# Substitutions in a nanobody against a CARD domain-containing protein

The starting design was a nanobody modelled against a mostly helical surface of a CARD domain-containing protein from Percomorphaceae fish.

Target sequence: TSEEDRPIRRLRVSLVDELEEQIDSLLEVLVTQEVFTRDDREDVLGHPGCRGRVRKVLDILECKGEEAAQLFLSIKSHHQVSNERCSIF

Starting nanobody: EVQLVESGGGLVQPGRSLTLSCAASGFISSNTLMGWYRQAPGKQRELVAAIRGVRIIYADSVKGRFTISRDNAKNSIYLQMNSLRPEDTALYYCARLRFSGMGTDRVWGQGTQVTVSS

Structure prediction before any mutation:
């Protein structure tokens, strides 16, 4: 496949920057939309730091495959940031 | 336990249209992720379109020409294929997808052949 078929890998650096503050709320949408399992959620939340959580989300998406990656990008493009943001102590 | 049966394939001239149907048995809902895939001879099976609720994704090669839709009352999904090209020739499969921790699980139909040629 071309690099256009691997958007998570292509966009990784910009996605970490883009999603850092909203990753926890986006994670909840991914679970609600059954892109992520409850085990996936616990795995992400076990990482310290918001950027680390984004990286873990992206790693999981790459493992799930192209369909998950593209559905995630659709979800992300329609996601509205909640008042609850990712925070570190 | 879900069974999928595709129909609507055939031989058509370039530029024409076809509608594929996929009837599902078993329990599916609007939140079930369903998709159309295709496999040309000698190539890997590739995603064409997928639908879950109101969210739809398309492969770049078909965007603007193909439309996926769902009719919950008939427990079916459809693929409207317009402006068909010879490179759209393939065996088209309906699939139910479920994401897992290690990847994506798919239940496949038997496939329906679409051939686009003069």
């Amino acid at each position: 496949t071309s690099e256009e078929d691997r958007p998570i890998r292509r966009l990784r650096v910009s996605l970490v920057d883009e999603l850092e503050e909203q990753i926890d709320s986006l994670l909840e949408v991914l679970v609600t939309q059954e892109v992520f399992t409850r085990d996936d959620r616990e795995d992400v939340l076990g990482h310290p730091g918001c950027r680390g959580r984004v990286r873990k989300v992206l790693d999981i998406l790459e493992c799930k495959g192209e369909e998950a990656a593209q559905l995630f990008l659709s979800i992300k493009s329609h996601h509205q940031v909640s008042n609850e943001r990712c925070s570190i102590f | 336990e879900v069974q999928l049966v595709e129909s609507g394939g055939g031989l058509v001239q370039p530029g024409r249209s076809l509608t594929l149907s996929c009837a599902a048995s078993g329990f599916i809902s609007s939140n079930t992720l369903m998709g159309w895939y295709r496999q040309a001879p000698g190539k890997q099976r590739e995603l064409v379109a997928a639908i879950r609720g109101v969210r739809i994704i398309y492969a770049d090669s078909v965007k603007g020409r193909f439309t996926i839709s769902r009719d919950n009352a008939k427990n079916s999904i459809y693929l409207q294929m317009n402006s068909l090209r010879p490179e759209d020739t393939a065996l088209y499969y309906c699939a139910r997808l479920r994401f897992s921790g290690m990847g994506t699980d798919r239940v496949w139909g038997q496939g329906t052949q679409v051939t686009v040629s003069s």

Numbering is sequential along each chain, without an antibody scheme. The nanobody surrounded target E67 with framework residues Y37 and L47 and CDR3 residues L97, F99 and R106. CDR3 also hydrogen-bonded to target K64, while CDR2 met target Q33, E34, Q70, L71 and I75.

All structures and outcomes here were computed, and none was checked by experiment. Each variant was compared with the parent sequence, meaning the best design up to that point.

## I57→L

In CDR2, I57 rested against target Q70. With leucine, predicted binding was essentially unchanged, and isoleucine was retained. The similarly sized L57 still met Q70, although binder L47 lost contact with target E67.

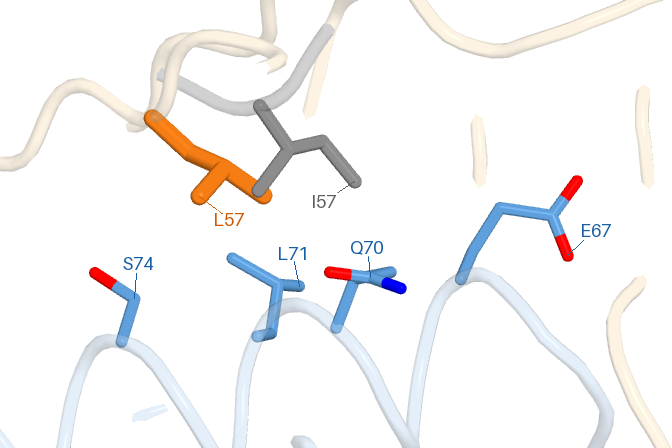
I57→L, with the old side chain gray, the new one orange, and target E67, Q70, L71 and S74 blue. These views use one predicted model apiece and draw its polar contacts as dashes; the discussion ignores those that don't recur across predictions.

## L97→F

L97 in CDR3 lay against target E67. The phenylalanine variant scored below the parent sequence. It could not be placed reliably on the target, perhaps because a rigid ring crowded this spot.

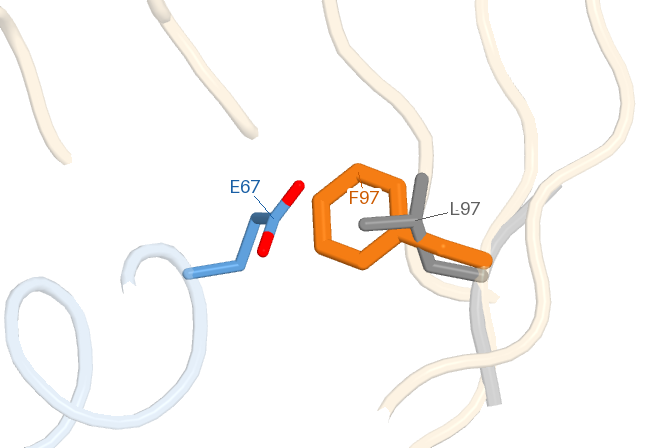
L97→F beside target E67.

## R55→I/F99→Y

R55 in CDR2 contacted target L71 and I75, while F99 nestled among target V35, E67, A68 and L71. The predicted effect was strongly negative. No dependable binding mode emerged, and neither substitution could be blamed alone.

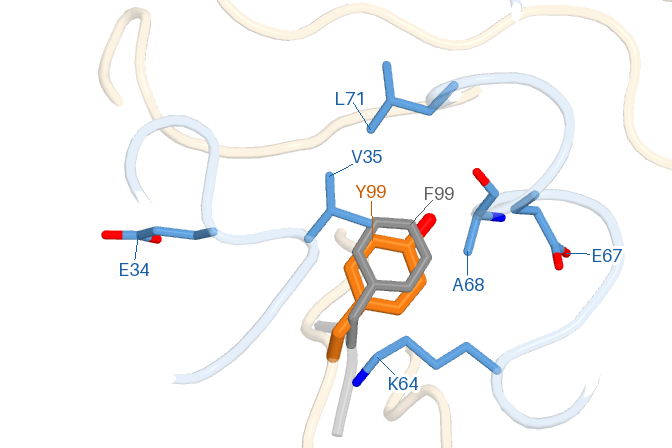
F99→Y with target E34, V35, K64, E67, A68 and L71.

## F99→W

Tryptophan enlarged the ring that sat among target V35, E67, A68 and L71. This variant was predicted to bind far worse. Its placement was uncertain, suggesting that the patch had little room for a double ring.

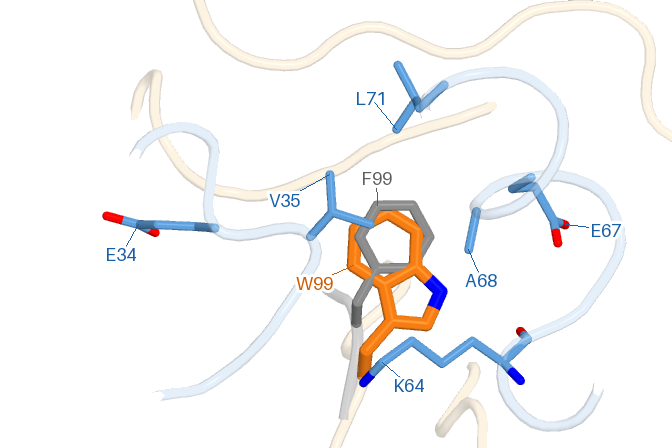
F99→W amid target V35, E67, A68 and L71.

## F99→Y/R106→N

Tyrosine added a hydroxyl to the same ring, and asparagine replaced R106, which formed a salt bridge with target E67. The pair scored about level with the parent sequence and was not kept. In a shifted pose, Y99 met target V35, K64 and A68, while N106 only grazed E67. New framework contacts, from Q44 to target D5 and R45 to target Q70, may have compensated.

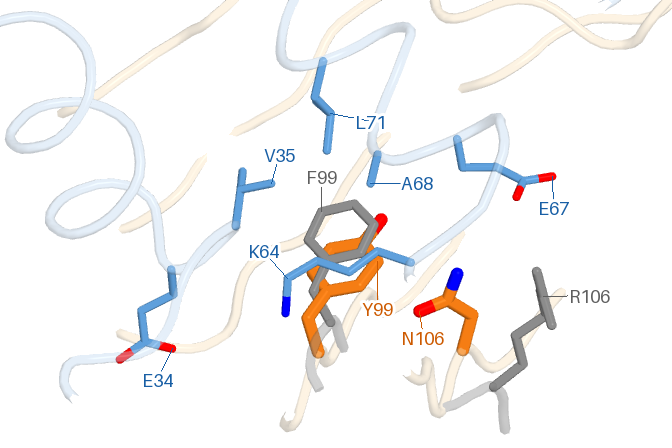
F99→Y/R106→N with target V35, K64, E67, A68 and L71.

## L97→Y

Tyrosine replaced the CDR3 leucine lying against target E67. Predicted binding was much worse. As with phenylalanine, no reliable pose was found, hinting that aromatic rings fitted poorly here.

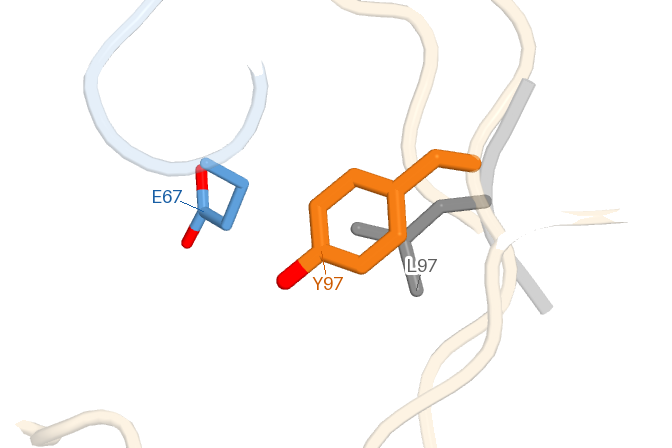
L97→Y next to target E67.

## F99→H

Histidine put a smaller, more polar ring where F99 touched target V35, E67, A68 and L71. The variant scored far below the parent sequence. Its orientation was unresolved, and histidine probably matched this largely hydrophobic patch poorly.

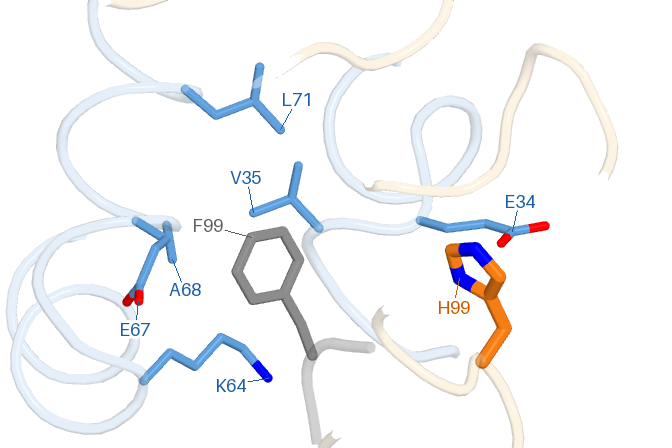
F99→H laid onto the earlier pose, with target V35, E67, A68 and L71.

## R52→K

R52 in CDR2 touched target Q33 and E34 and hydrogen-bonded to the Q33 backbone. The predicted effect of lysine was positive, and this variant became the parent sequence. K52 preserved the positive charge and both Q33 interactions but no longer lay against E34. These contacts did not explain the gain.

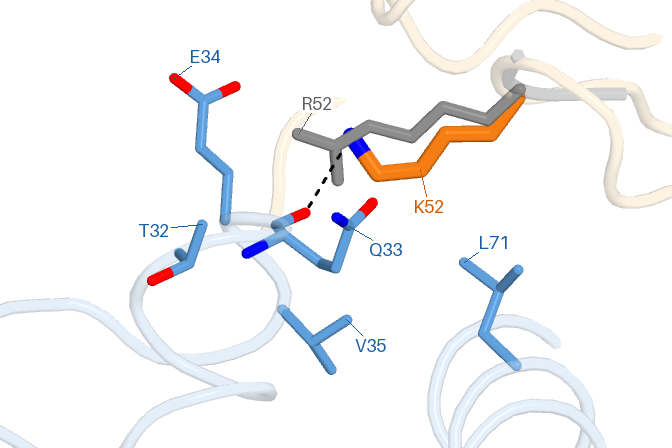
R52→K near target T32, Q33, E34, V35 and L71.

## F99→Y

In the new parent sequence, F99 contacted target V35, K64, E67, A68 and L71. With tyrosine alone, the modelled interface deteriorated. Y99 hydrogen-bonded to the A68 backbone but left E67 and L71, and binder S100 lost its bond to target K64. These losses apparently outweighed the new bond and added contacts with target E34 and I60.

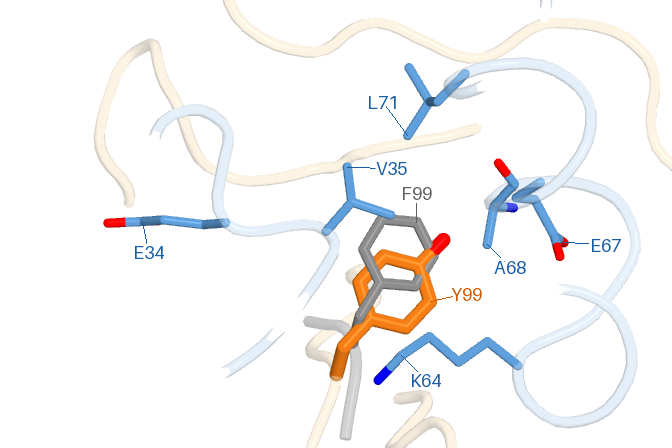
F99→Y among target V35, K64, E67, A68 and L71.

## G101→R

G101 in CDR3 only brushed target D40 and K64. The arginine variant was predicted to bind better and was carried forward, together with K52. R101 formed salt bridges with target D39 and D43 and a hydrogen bond to the D39 backbone. Its long, positive side chain likely helped by reaching an acidic patch that glycine could not.

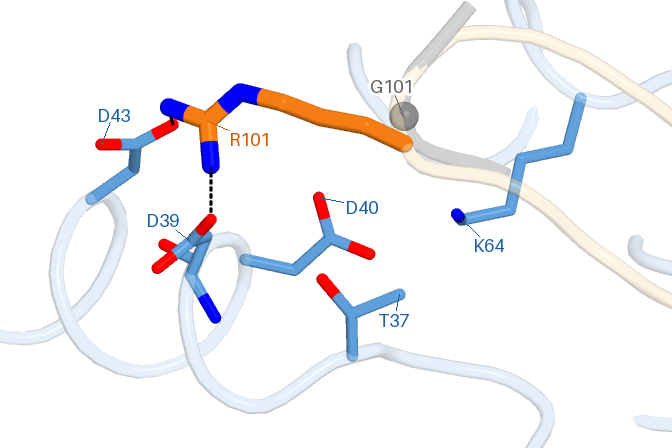
G101→R with target T37, D39, D40, D43 and K64.

## I57→Y/M102→N

I57 now touched target Q70 and L71, while M102 in CDR3 grazed target C63. The pair scored below the parent sequence. Y57 retained only L71, and N102 made little contact. Binder K52 gained a salt bridge to target E34, but both it and R55 lost hydrogen bonds to the target backbone. A disturbed CDR2 may have been responsible, though neither substitution was tested alone.

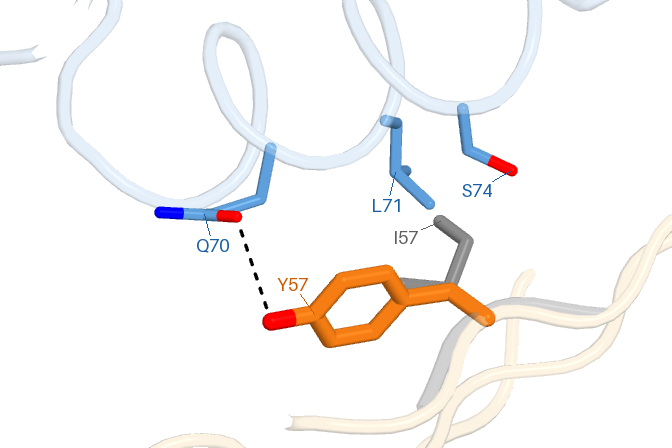
I57→Y with target Q70, L71 and S74, the old binder laid onto the new pose.

## L33→D/G103→P

Binder L33 in CDR1 leaned on target L71, and G103 in CDR3 skimmed target C63 and K64. The predicted effect was sharply negative. The complex could not be modelled with confidence. A charge beside leucine, a loop constrained by proline, or both could have been the cause.

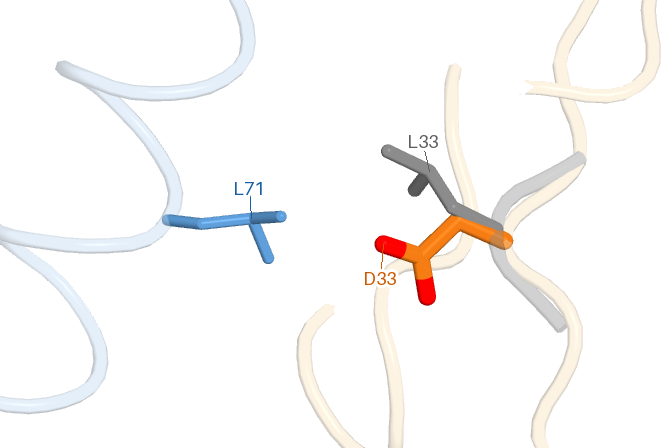
L33→D laid onto the earlier pose, beside target L71.

## R55→L/R106→H

R55 lay along target L71, S74 and I75 and hydrogen-bonded to S74, while R106 paired with target E67. The modelled interface deteriorated greatly. L55 met target Q33 instead, H106 offered E67 a hydrogen bond in place of the salt bridge, and binder T104 released target K64. The reach or charge of either arginine may have mattered.

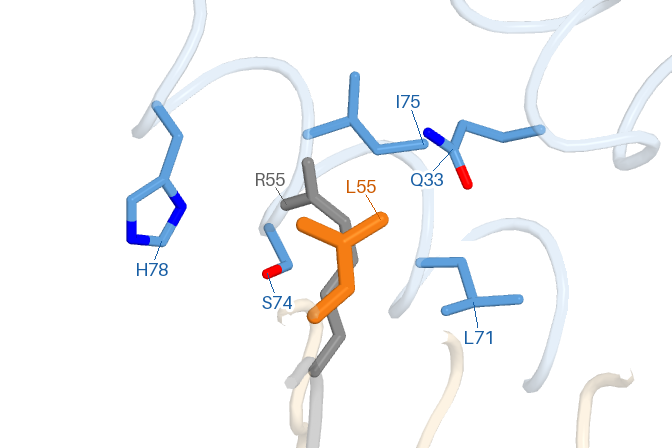
R55→L with target Q33, L71, S74, I75 and H78.

## M102→T/T104→R

M102 lightly touched target C63, and T104 hydrogen-bonded to the backbone of target K64. This variant was predicted to bind worse. T102 remained peripheral, R104 found no stable partner, and the nanobody shifted. The lost T104 bond was a plausible cause, though the pairing left that unproven.

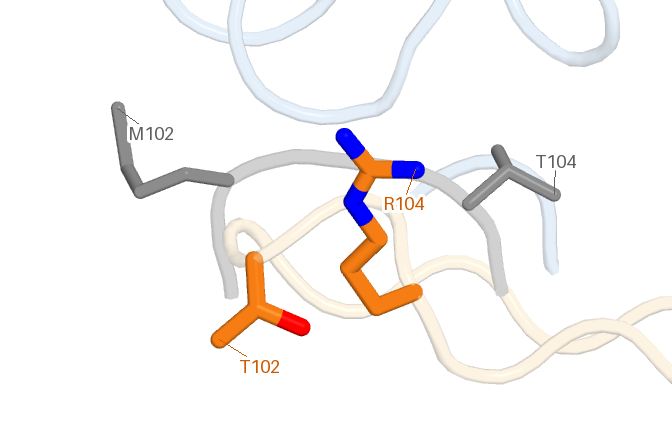
M102→T/T104→R, the old binder laid onto the new pose, with no target residue near enough to draw.

## G103→W

Tryptophan replaced the glycine that skimmed target C63 and K64. The variant scored below the parent sequence. W103 made no lasting contact, and the pose moved, separating binder L33 from target L71 and breaking the hydrogen bond from binder Y37 to target E67. The original arrangement probably could not accommodate such bulk.

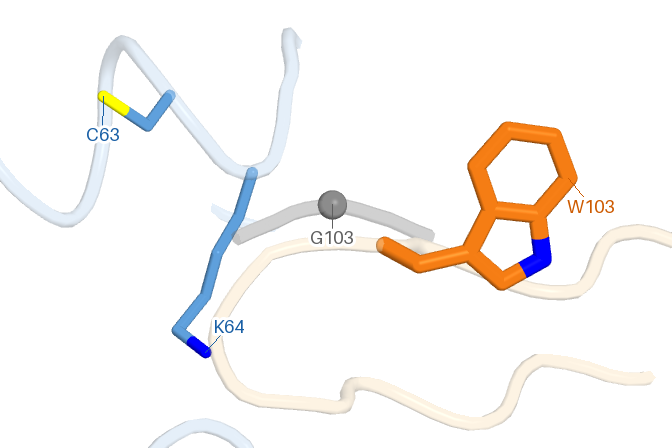
G103→W beside target C63 and K64.

## G103→E

Glutamate brought a negative charge to the same position near target C63 and K64. Here the predicted effect was strongly negative. E103 had no steady partner, and the nanobody again shifted, losing the same L33 and Y37 interactions. Charge near an acidic target surface may have added to the cost of size.

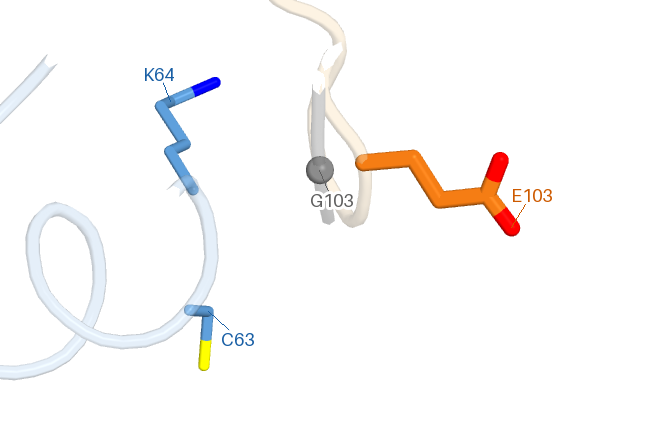
G103→E near target C63 and K64.

## R101→N/G103→L

R101 bridged target D39 and D43, while G103 sat at the edge of target C63 and K64. The pair scored far below the parent sequence. N101 made only glancing contacts, L103 made no steady ones, and the pose changed. Lost salt bridges and added bulk could both have contributed.

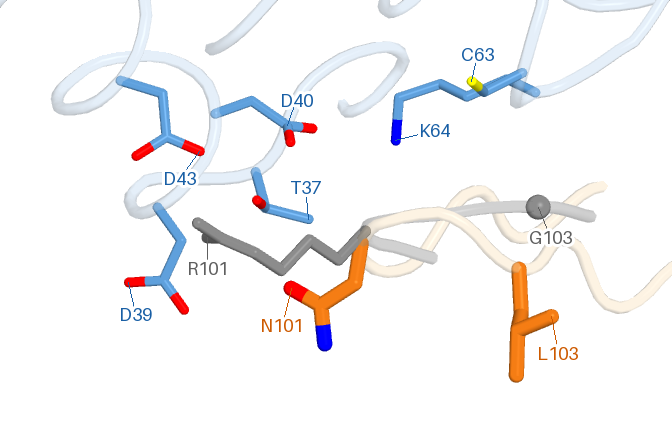
R101→N/G103→L with target T37, D39, D40, D43, C63 and K64.

## K52→R

K52 touched target Q33 and L71 and hydrogen-bonded to the Q33 backbone. Restoring arginine had a negative predicted effect, matching the earlier comparison. R52 kept that bond and formed a salt bridge with target E34, but binder R55 lost its hydrogen bonds to target S74. Lysine may have suited the surrounding loop better.

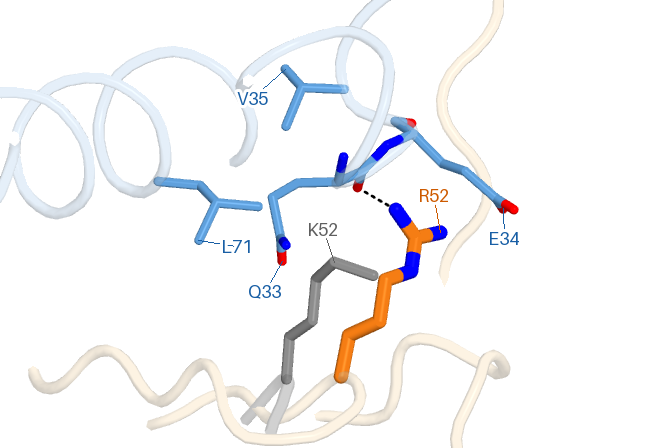
K52→R with target Q33, E34, V35 and L71.

## S100→T/G103→S

The S100 backbone hydrogen-bonded to target K64, and G103 brushed target C63 and K64. The modelled interface improved, and both substitutions were kept. T100 and S103 made the same contacts as their predecessors. Elsewhere, binder N31, Y37 and L47 gained contacts with target E34, E67 and E66, respectively, while some interactions disappeared, including the salt bridge from R101 to target D39. Either substitution, or both, may have subtly reshaped CDR3.

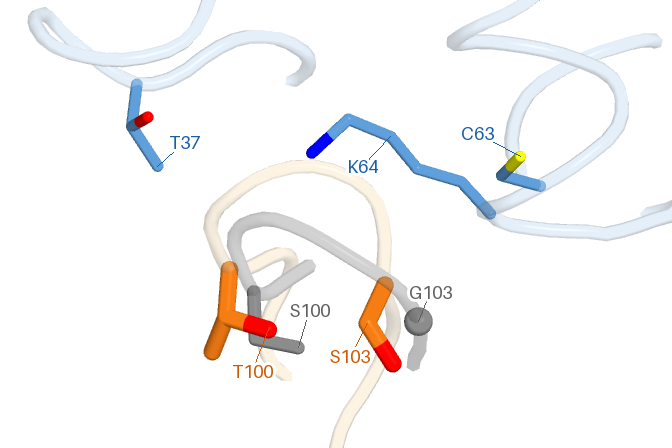
S100→T/G103→S with target T37, C63 and K64.

## The resulting design

The best design combined R52→K/S100→T/G101→R/G103→S. It was predicted to bind far better than the start, with a confidently modelled interface.

Final sequence: EVQLVESGGGLVQPGRSLTLSCAASGFISSNTLMGWYRQAPGKQRELVAAIKGVRIIYADSVKGRFTISRDNAKNSIYLQMNSLRPEDTALYYCARLRFTRMSTDRVWGQGTQVTVSS

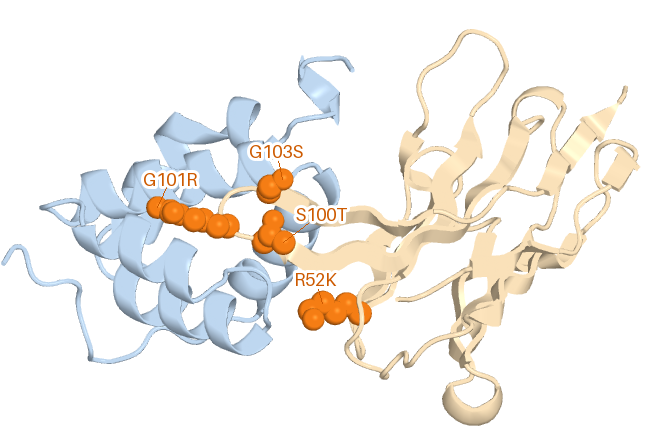
The final complex, with the target pale blue, the binder pale orange and substituted side chains as orange spheres.

## What this target wants from a binder

The predictions favored a hydrophobic center, with binder F99 against target V35, A68 and L71, and binder L33, R55 and I57 also covering L71. Beside it, target E67 was held by a hydrogen bond from Y37, a salt bridge from R106 and packing from L47 and L97.

Around this center, the models preferred lysine at binder position 52, facing target Q33 and E34, and arginine at 101, facing target D39 and D43. The T100 backbone and T104 anchored CDR3 to target K64. The small S103 was favored together with T100.

In the binder, the predictions argued against aromatic rings at 97, replacing F99 even with another aromatic residue, and large or acidic side chains at 103. Replacing L33, R55 or T104 also fared poorly, though each was changed only as part of a pair.